# Shaping a helical minibinder against a PilT domain protein

A binder that covers a mixed surface has to bury nonpolar side chains without stranding the polar groups among them. The chosen site on the PilT protein domain protein from Saprospirales poses this problem: leucine, valine and aromatic rings lie beside amides, charges and backbone groups. Here a 70-residue minibinder is varied against it. All structures and binding effects are computed, and none of the binders has been made or tested.

Target sequence: MKIFLDSGVLIEYEKQTKTELLQKLVQSNHQILINPIVASEYLYQLLGILDGRSPMSICESGKINEVLSLHDTKTFLTGFQFLAIPEDALPLSVDFMKKHNLLPNDALILASCKLQEVKVLASYDSDFYHSCAAEGIQLITKVSDLG

Starting binder sequence: SEFMLFVLEVPKVVYQKRKKGLSEKMKELIRELYDIMGSVADEDSEEAKAKSFEANADKLRSILNQLKSQ

The predicted pose of the binder on its target:
Amino acid sequence: MKIFLDSGVLIEYEKQTKTELLQKLVQSNHQILINPIVASEYLYQLLGILDGRSPMSICESGKINEVLSLHDTKTFLTGFQFLAIPEDALPLSVDFMKKHNLLPNDALILASCKLQEVKVLASYDSDFYHSCAAEGIQLITKVSDLG
Amino acid sequence: SEFMLFVLEVPKVVYQKRKKGLSEKMKELIRELYDIMGSVADEDSEEAKAKSFEANADKLRSILNQLKSQ
């Protein structure tokens, strides 16, 4: 089964605040998917997690290479299947922003799931609770939702 | 995969040590750990990655255990 992964699941894992869902997903036989939106949000937050300064401050000090040297980020991210954003996701995401009161990144994730026929989304974000149901996408928020 | 489960274990160990401060020995262990993990991840197929991980699993576990003991 294909399961799309929201950046919050990765971010909470890196912070060690919520770890069980990602662990069970990785242990499963499911295909665990990310895209550029998820990767970008994760990488931005990762800088702050690893260093403590804001990403802007790290960049301005020229220290991104040093900060990332403490994490094998490439290995971690390439452990998931990476999907391109479909061409039609842009107009559909604007529709989903209007229909479901979603901010742009959430709308792009939902649109990508819809267009790429990924019927399961893993996320802790309550903004997906009603929007996923309305679009026929199963939301996984905890380990018990896996079976 | 067993390799991805190992990859997930690394933040549990490294972040705890980093918050308390990394010694030069810990940094050497982390660099060695990442070098081997990268060589596994660079294999061309999932089958090749699994074989590479199997061949390196004892060394990877040894490095991680040494890091935990610091």
């Amino acid at each position: 089964m294909k399961i799309f992964l929201d950046s919050g699941v990765l971010i909470e894992y890196e912070k060690q605040t919520k770890t069980e869902l990602l662990q069970k997903l990785v242990q499963s036989n499911h295909q665990i998917l990310i895209n550029p939106i998820v990767a970008s949000e994760y990488l931005y937050q990762l800088l702050g997690i690893l260093d403590g300064r804001s990403p802007m401050s790290i960049c301005e000090s020229g220290k991104i290479n040093e900060v990332l040297s403490l994490h094998d980020t490439k290995t971690f991210l390439t452990g998931f299947q990476f999907l391109a954003i479909p061409e039609d996701a842009l107009p559909l995401s604007v529709d989903f922003m209007k229909k479901h009161n979603l901010l742009p990144n959430d709308a792009l994730i939902l649109a990508s799931c819809k267009l790429q026929e990924v019927k399961v989304l893993a996320s802790y974000d309550s903004d997906f609770y009603h929007s996923c149901a309305a679009e026929g996408i199963q939301l996984i928020t905890k380990v018990s939702d896996l079976g | 995969s067993e390799f991805m489960l190992f990859v997930l274990e690394v933040p549990k160990v490294v972040y705890q040590k980093r918050k308390k401060g990394l010694s030069e020995k810990m940094k050497e262990l982390i660099r060695e750990l990442y070098d081997i993990m990268g060589s596994v991840a660079d294999e061309d197929s999932e089958e090749a990655k699994a074989k590479s991980f199997e061949a390196n699993a004892d060394k990877l576990r040894s490095i991680l255990n040494q890091l935990k003991s610091q």

Each trial modifies the reference, the best design up to that point, and is compared with it. The starting design is the initial reference.

## Helix 1 and the Leu50 flank

Trial 1 makes L5M+R18M. In the binder's first helix, Leu5 rests against target Val26 and Gln27, while Arg18 touches target Leu50 and Leu70 and hydrogen-bonds to the Leu50 backbone. Predicted affinity stands level with that of the reference, which is retained. Both methionines preserve the nonpolar contacts, although the hydrogen bond disappears and binder Met4 leaves target Phe80. A flexible chain may supply much of what arginine offers here.

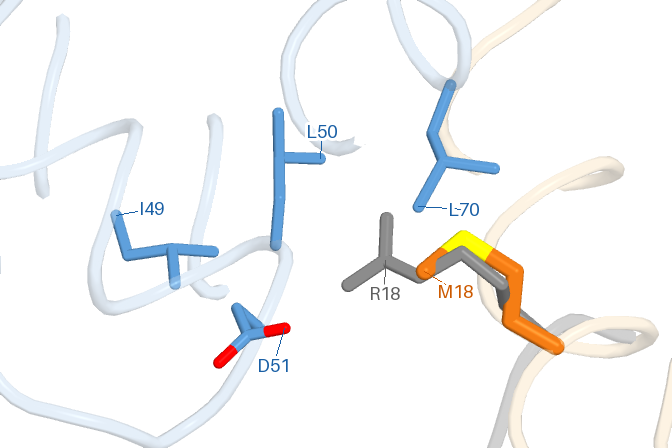
R18M near target Leu50 and Leu70, with the old side chain gray, the new one orange and target residues blue. In every panel, a dashed line is a polar contact in that particular model; the text goes by what most predictions agree on, which may be fewer bonds.

Trial 2 makes L8Y+R18Q, again replacing the arginine beside target Leu50. Binder Leu8 sits among target Tyr13, Leu22, Gln23, Val26 and Phe76, with a backbone hydrogen bond to Tyr13. In terms of predicted binding, the pair is a large step backward. The complex cannot be modelled reliably. A bulky, hydroxyl-bearing ring may suit the leucine's pocket poorly, but the two effects are not separable.

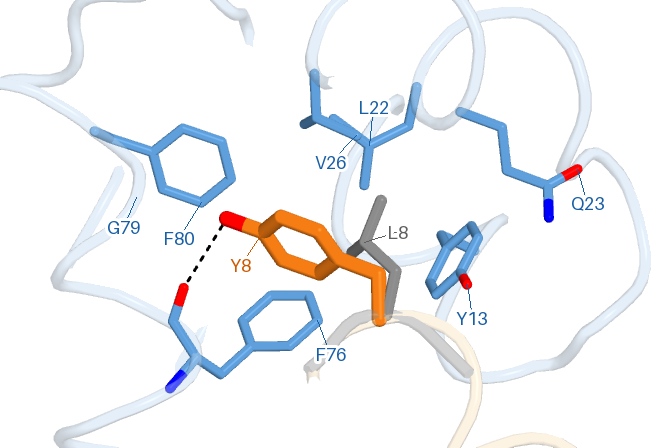
L8Y among target Tyr13, Leu22, Val26 and Phe76.

Trial 3 makes M4I+V7N. Binder Met4 reaches target Val26, Phe76, Gly79 and Phe80, and binder Val7 lies against target Thr75 and Phe76. The variant is predicted to bind much worse, and its placement is uncertain. Isoleucine lacks methionine's reach, and asparagine brings an amide to an aromatic surface; either could be responsible.

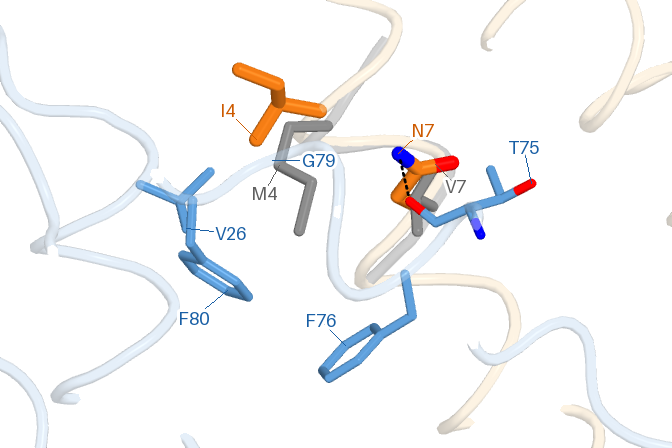
M4I+V7N beside target Val26, Thr75, Phe76 and Phe80.

Trial 4 makes V7Y+L8S, changing adjacent binder residues that both touch target Phe76. Computed affinity falls far below that of the reference. No dependable binding geometry emerges, but serine would plausibly leave the pocket underfilled while tyrosine crowds the space next to it.

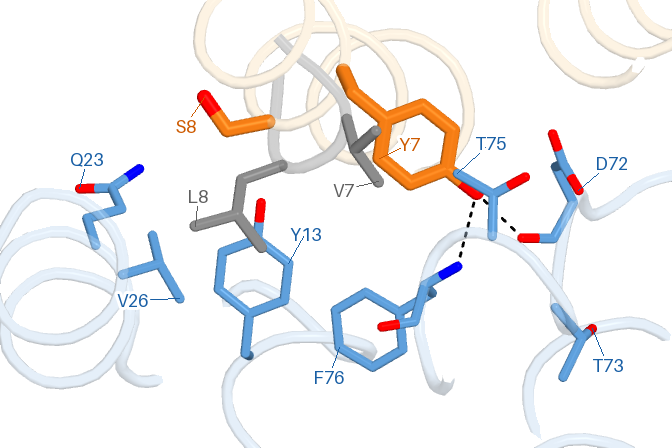
V7Y+L8S near target Tyr13, Val26, Thr75 and Phe76.

Trial 5 makes M4V+R18W, replacing the binder's methionine near target Phe80 and its arginine near target Leu50. For predicted binding, this is a step backward. With the docking unresolved, the short valine and the large indole both remain suspects, and the starting design is still the reference.

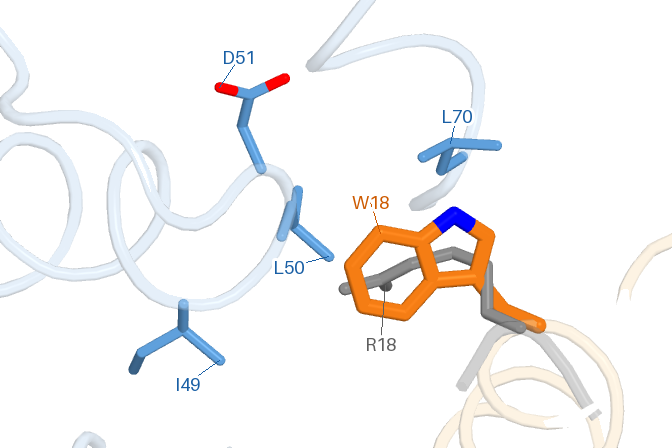
R18W beside target Leu50 and Leu70.

## The edges at Asp72, Gln16 and Thr75

Trial 6 makes M37Q in the binder's second helix, where Met37 only grazes target Asp72 and Thr75. The variant is predicted to bind better and becomes the reference. Gln37 hydrogen-bonds to Asp72 and settles against Thr75. The likely advantage is that an amide of similar length can donate a hydrogen bond to the carboxylate, which a thioether cannot.

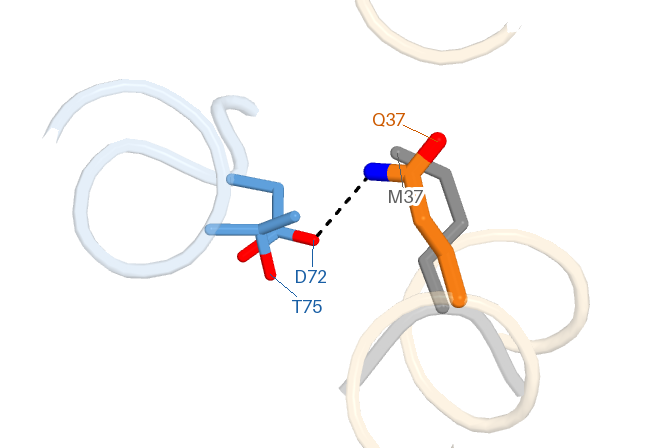
M37Q next to target Asp72 and Thr75.

Trial 7 makes K12A+Y15H in helix 1, where both original residues contact target Gln16. Modelled affinity rises above that of the reference, and both mutations are carried forward. Ala12 has little contact with the target, whereas His15 touches target Lys15 and Gln16 and hydrogen-bonds to the Lys15 backbone. Binder Lys27 also gains contact with target Leu70. The imidazole may suit this polar edge, though removing a positive charge near the target's lysine could also help.

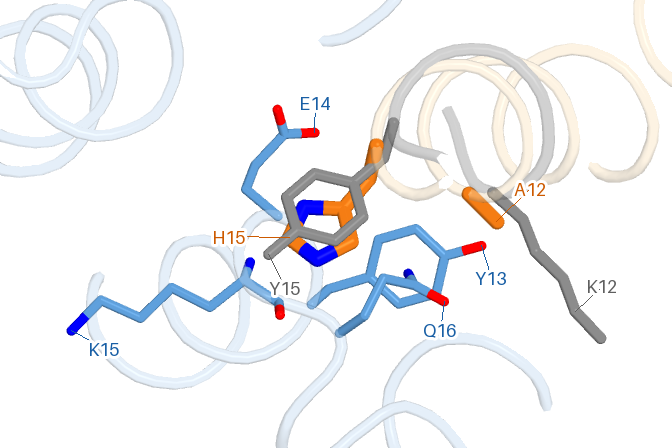
K12A+Y15H beside target Glu14, Lys15 and Gln16.

Trial 8 makes F3Y near the binder's N-terminus, where Phe3 leans on target Thr75. In predicted binding, it is a step backward and is dropped. Tyr3 makes only marginal contact with Thr75, and binder His15 loses its hydrogen bond. The added hydroxyl may shift the ring and, with it, the seating of the helix.

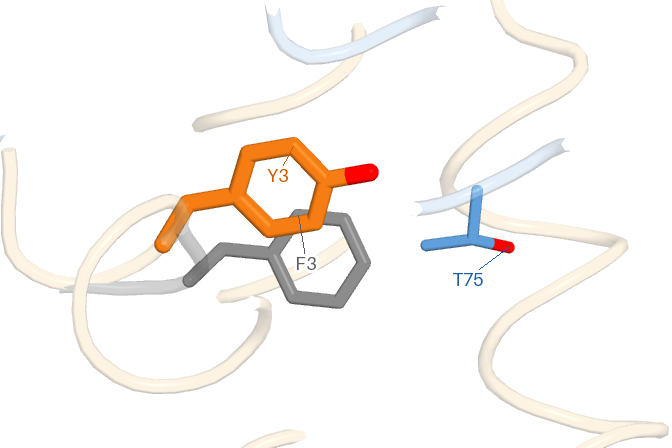
F3Y beside target Thr75.

## The Phe76 pocket, the polar edge and the Leu70 loop

Trial 9 makes L8F+Y34F. Binder Leu8 occupies the pocket by target Phe76, while Tyr34 in helix 2 lies along target Leu70, His71 and Asp72 and hydrogen-bonds to the Leu70 backbone. The variant is expected to bind much worse. Phe8 trades target Gln23 for Phe80, Phe34 keeps its neighbours without the hydrogen bond, and binder Lys27 leaves Leu70. A ring may fit the pocket awkwardly, although this trial cannot apportion the loss.

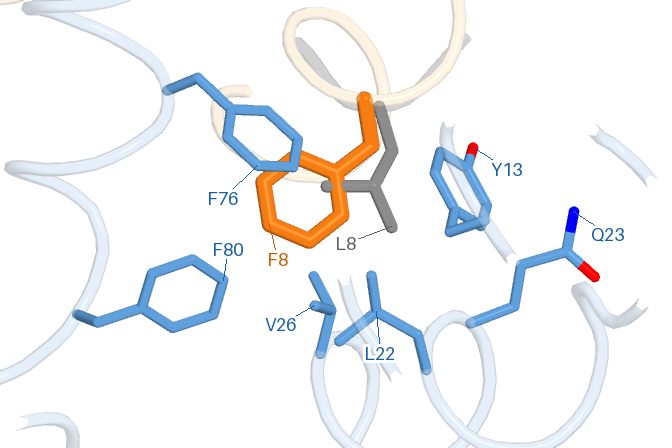
L8F among target Tyr13, Leu22, Val26, Phe76 and Phe80.

Trial 10 makes H15E, replacing the binder histidine that touches target Lys15 and Gln16 and bonds to the Lys15 backbone. Predicted affinity stands below that of the reference. Glu15 gives up these contacts and merely brushes target Ile49. A carboxylate cannot donate a hydrogen bond to a backbone carbonyl and may be repelled by target Glu14.

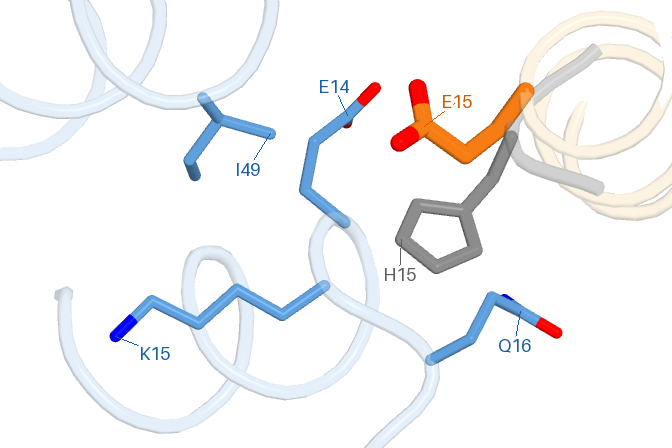
H15E near target Glu14, Lys15, Gln16 and Ile49.

Trial 11 makes Y34R, replacing the binder ring that spans target Leu70 to Asp72. In computed binding, it is neither a gain nor a loss, so tyrosine stays. Arg34 touches Asp72 and hydrogen-bonds to the backbone of target Ser69. Favorable polar interactions perhaps offset the packing lost at Leu70 and His71.

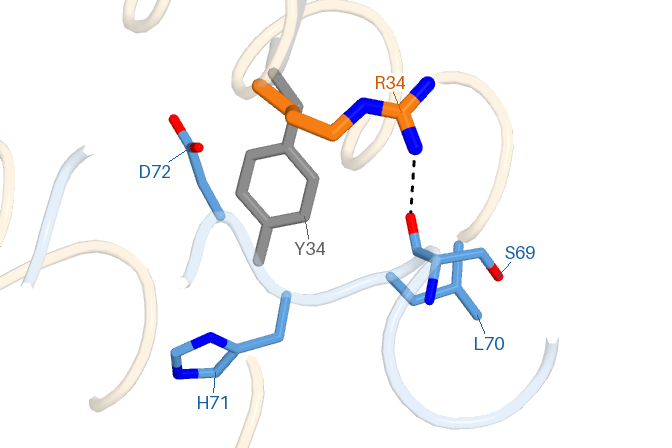
Y34R along target Ser69, Leu70, His71 and Asp72.

Trial 12 makes M4Q+L8Q. In this reference, binder Met4 touches target Gly79 and Phe80, and Leu8 remains in its pocket. The variant is predicted to bind far worse, with no trustworthy arrangement of the complex. Burying amides on this largely nonpolar patch probably costs water interactions that the target cannot replace.

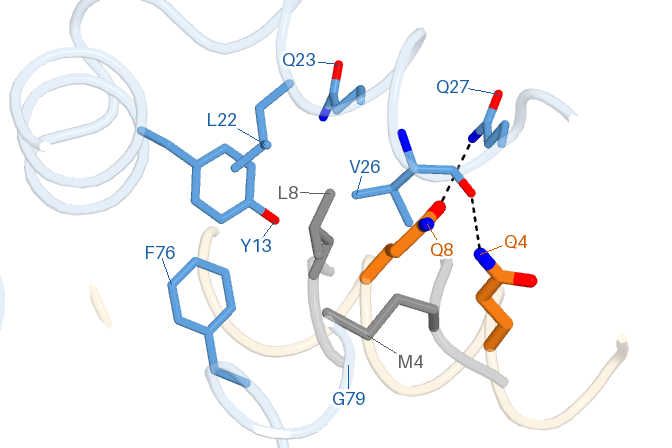
M4Q+L8Q near target Tyr13, Leu22, Val26, Phe76 and Gly79.

Trial 13 makes Y34I, replacing the binder tyrosine that bonds to the backbone of target Leu70. Modelled affinity stands above that of the reference, and the variant takes its place. Ile34 still contacts target Leu70, His71 and Asp72, and binder Arg31 now reaches Leu70. The tyrosine's hydrogen bond thus appears dispensable, and a compact hydrophobe may let helix 2 sit more snugly.

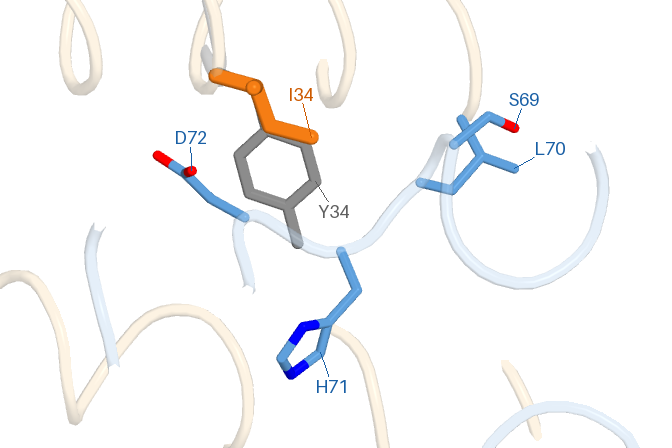
Y34I along target Leu70, His71 and Asp72.

Trial 14 applies F3Y to this new reference, in which binder Phe3 still contacts target Thr75. For predicted binding, it is a large step backward. No reliable structure is available to explain the size of the loss, but the hydroxyl is now disfavored in both backgrounds.

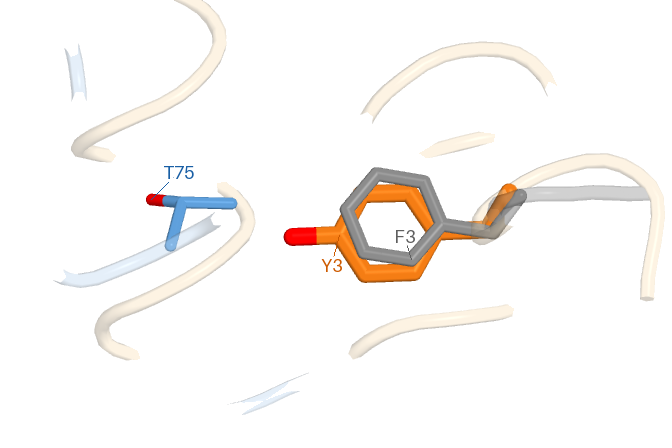
F3Y near target Thr75.

Trial 15 makes I34T, replacing the binder isoleucine that covers target Leu70, His71 and Asp72. The variant is expected to bind worse and is discarded. Thr34 retains only Asp72. Both side chains are β-branched, so isoleucine's greater nonpolar reach is the likely difference.

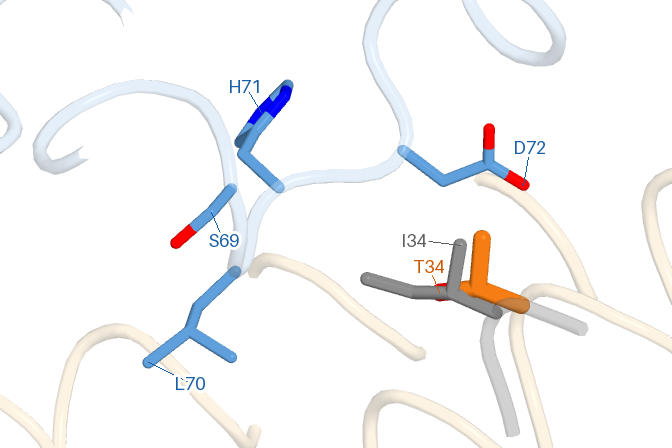
I34T beside target Leu70, His71 and Asp72.

## Across both helices

Trial 16 makes S1K+L8F. Binder Ser1 forms a backbone-to-backbone hydrogen bond with target Val26, and Leu8 fills the pocket nearby. Computed affinity falls below that of the reference. Lys1 bonds to the backbones of target Gln27 and Ser28, while Phe8 shifts toward target Gly79 and Phe80. Binder Pro11, His15 and Arg18 gain interactions, but Leu5 loses target Val26 and Val7 loses target Phe76. The ring may displace the helix, although the lysine's share is unknown.

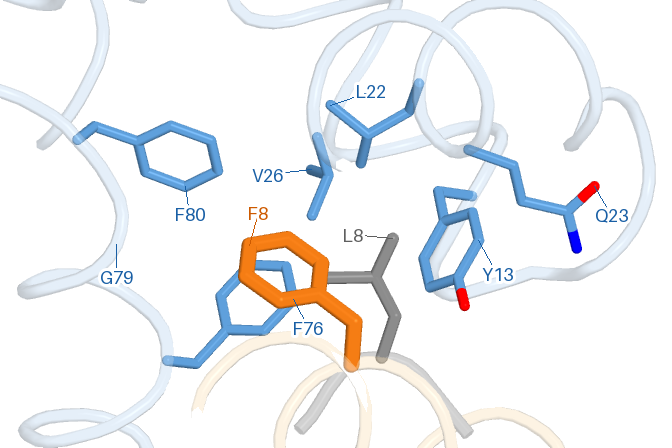
L8F among target Leu22, Val26, Phe76, Gly79 and Phe80.

Trial 17 makes R18Y, where binder Arg18 currently touches target Leu50. In terms of predicted binding, it is a large step backward. Tyr18 still meets Leu50, binder His15 gains a bond to the target Glu14 backbone, and binder Leu22 reaches target Leu70. These contacts do not explain the loss. Together with the methionine and tryptophan variants, it tentatively suggests that a flexible chain suits this position better than a ring.

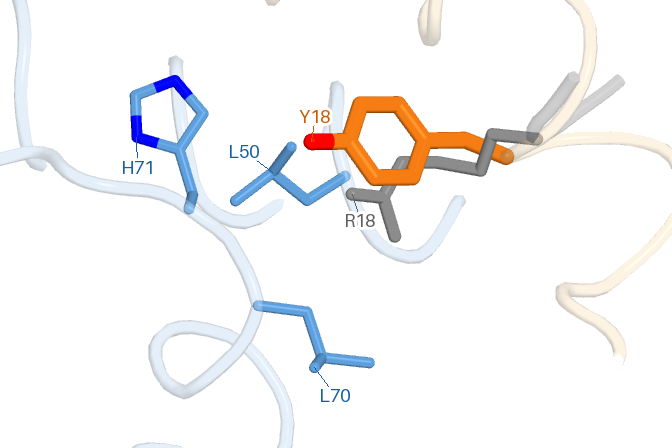
R18Y near target Leu50, Leu70 and His71.

Trial 18 makes F3W+R31Y. Binder Phe3 contacts target Thr75, and Arg31 in helix 2 contacts target Leu70. The variant is predicted to bind worse and is set aside. Trp3 keeps Thr75, Tyr31 adds target Ser69, and binder Met4 regains target Val26, but binder Gln37 loses Thr75. Extra bulk may disturb the fit around that threonine, though neither mutation is isolated.

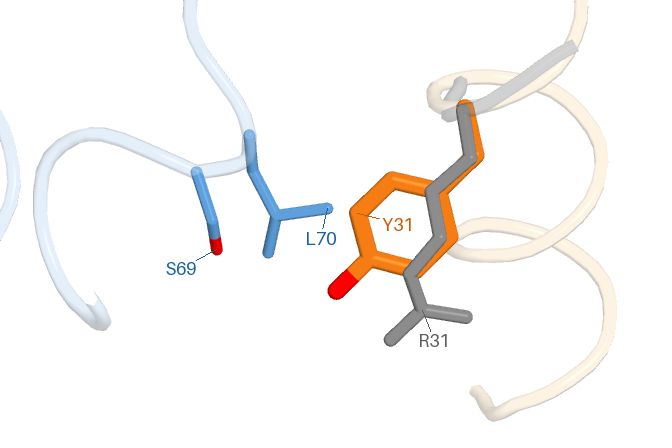
R31Y beside target Ser69 and Leu70.

Trial 19 makes P11M+I30L. Binder Pro11, within helix 1, scarcely reaches target Tyr13 and Glu14, while Ile30 in helix 2 contacts target Leu70. Predicted affinity stands above that of the reference, and both mutations are kept. Met11 nestles against target Tyr13 and Phe76, and Leu30 maintains the Leu70 contact. Binder Met4 replaces Leu5 at target Val26, binder His15 switches its bond to the target Glu14 backbone, and binder Arg31 leaves Leu70. Methionine plausibly extends the hydrophobic core and restores a helical backbone NH, but leucine's higher helix propensity may also contribute.

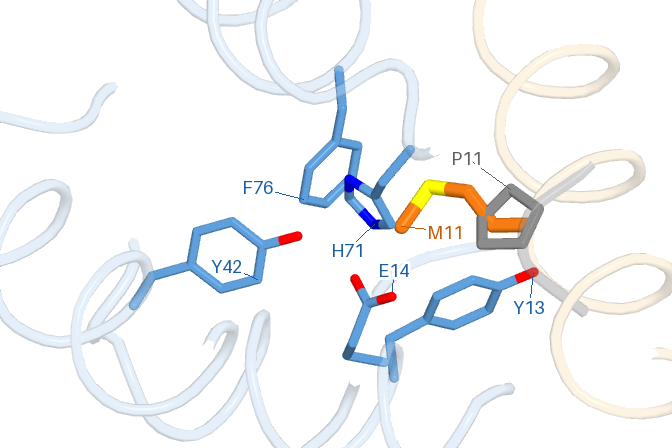
P11M beside target Tyr13, Glu14 and Phe76.

## What the target wants

The best design carries P11M+K12A+Y15H+I30L+Y34I+M37Q. It is predicted to bind far better than the starting design, and its interface is modelled with confidence.

Final binder sequence: SEFMLFVLEVMAVVHQKRKKGLSEKMKELLRELIDIQGSVADEDSEEAKAKSFEANADKLRSILNQLKSQ

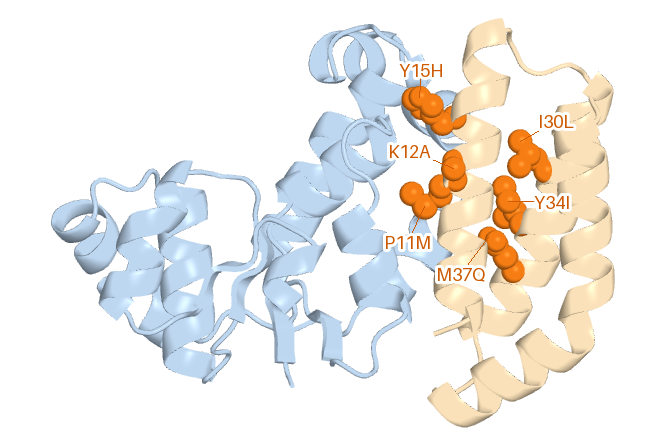
The final complex, with the target pale blue, the binder pale orange and side chains that differ from the start as orange spheres.

The predictions favor an aliphatic core on helix 1: binder Met4, Val7, Leu8 and Met11 covering target Tyr13, Leu22, Val26, Phe76 and Phe80. Every variant altering position 4, 7 or 8 fares worse, although all are paired mutations. On helix 2, they favor compact hydrophobes against target Leu70, with isoleucine at 34 and, less certainly, leucine at 30.

At the edges, the predictions favor hydrogen-bond donors: binder Gln37 for target Asp72, and binder His15, introduced with Ala12, for the backbone at target Glu14 and Lys15. Binder position 3 does best with phenylalanine against target Thr75, and position 18 with a long, flexible side chain against target Leu50. The changes to avoid are aromatic or polar replacements for Leu8, tyrosine at 3 or 18, glutamate at 15 and threonine at 34.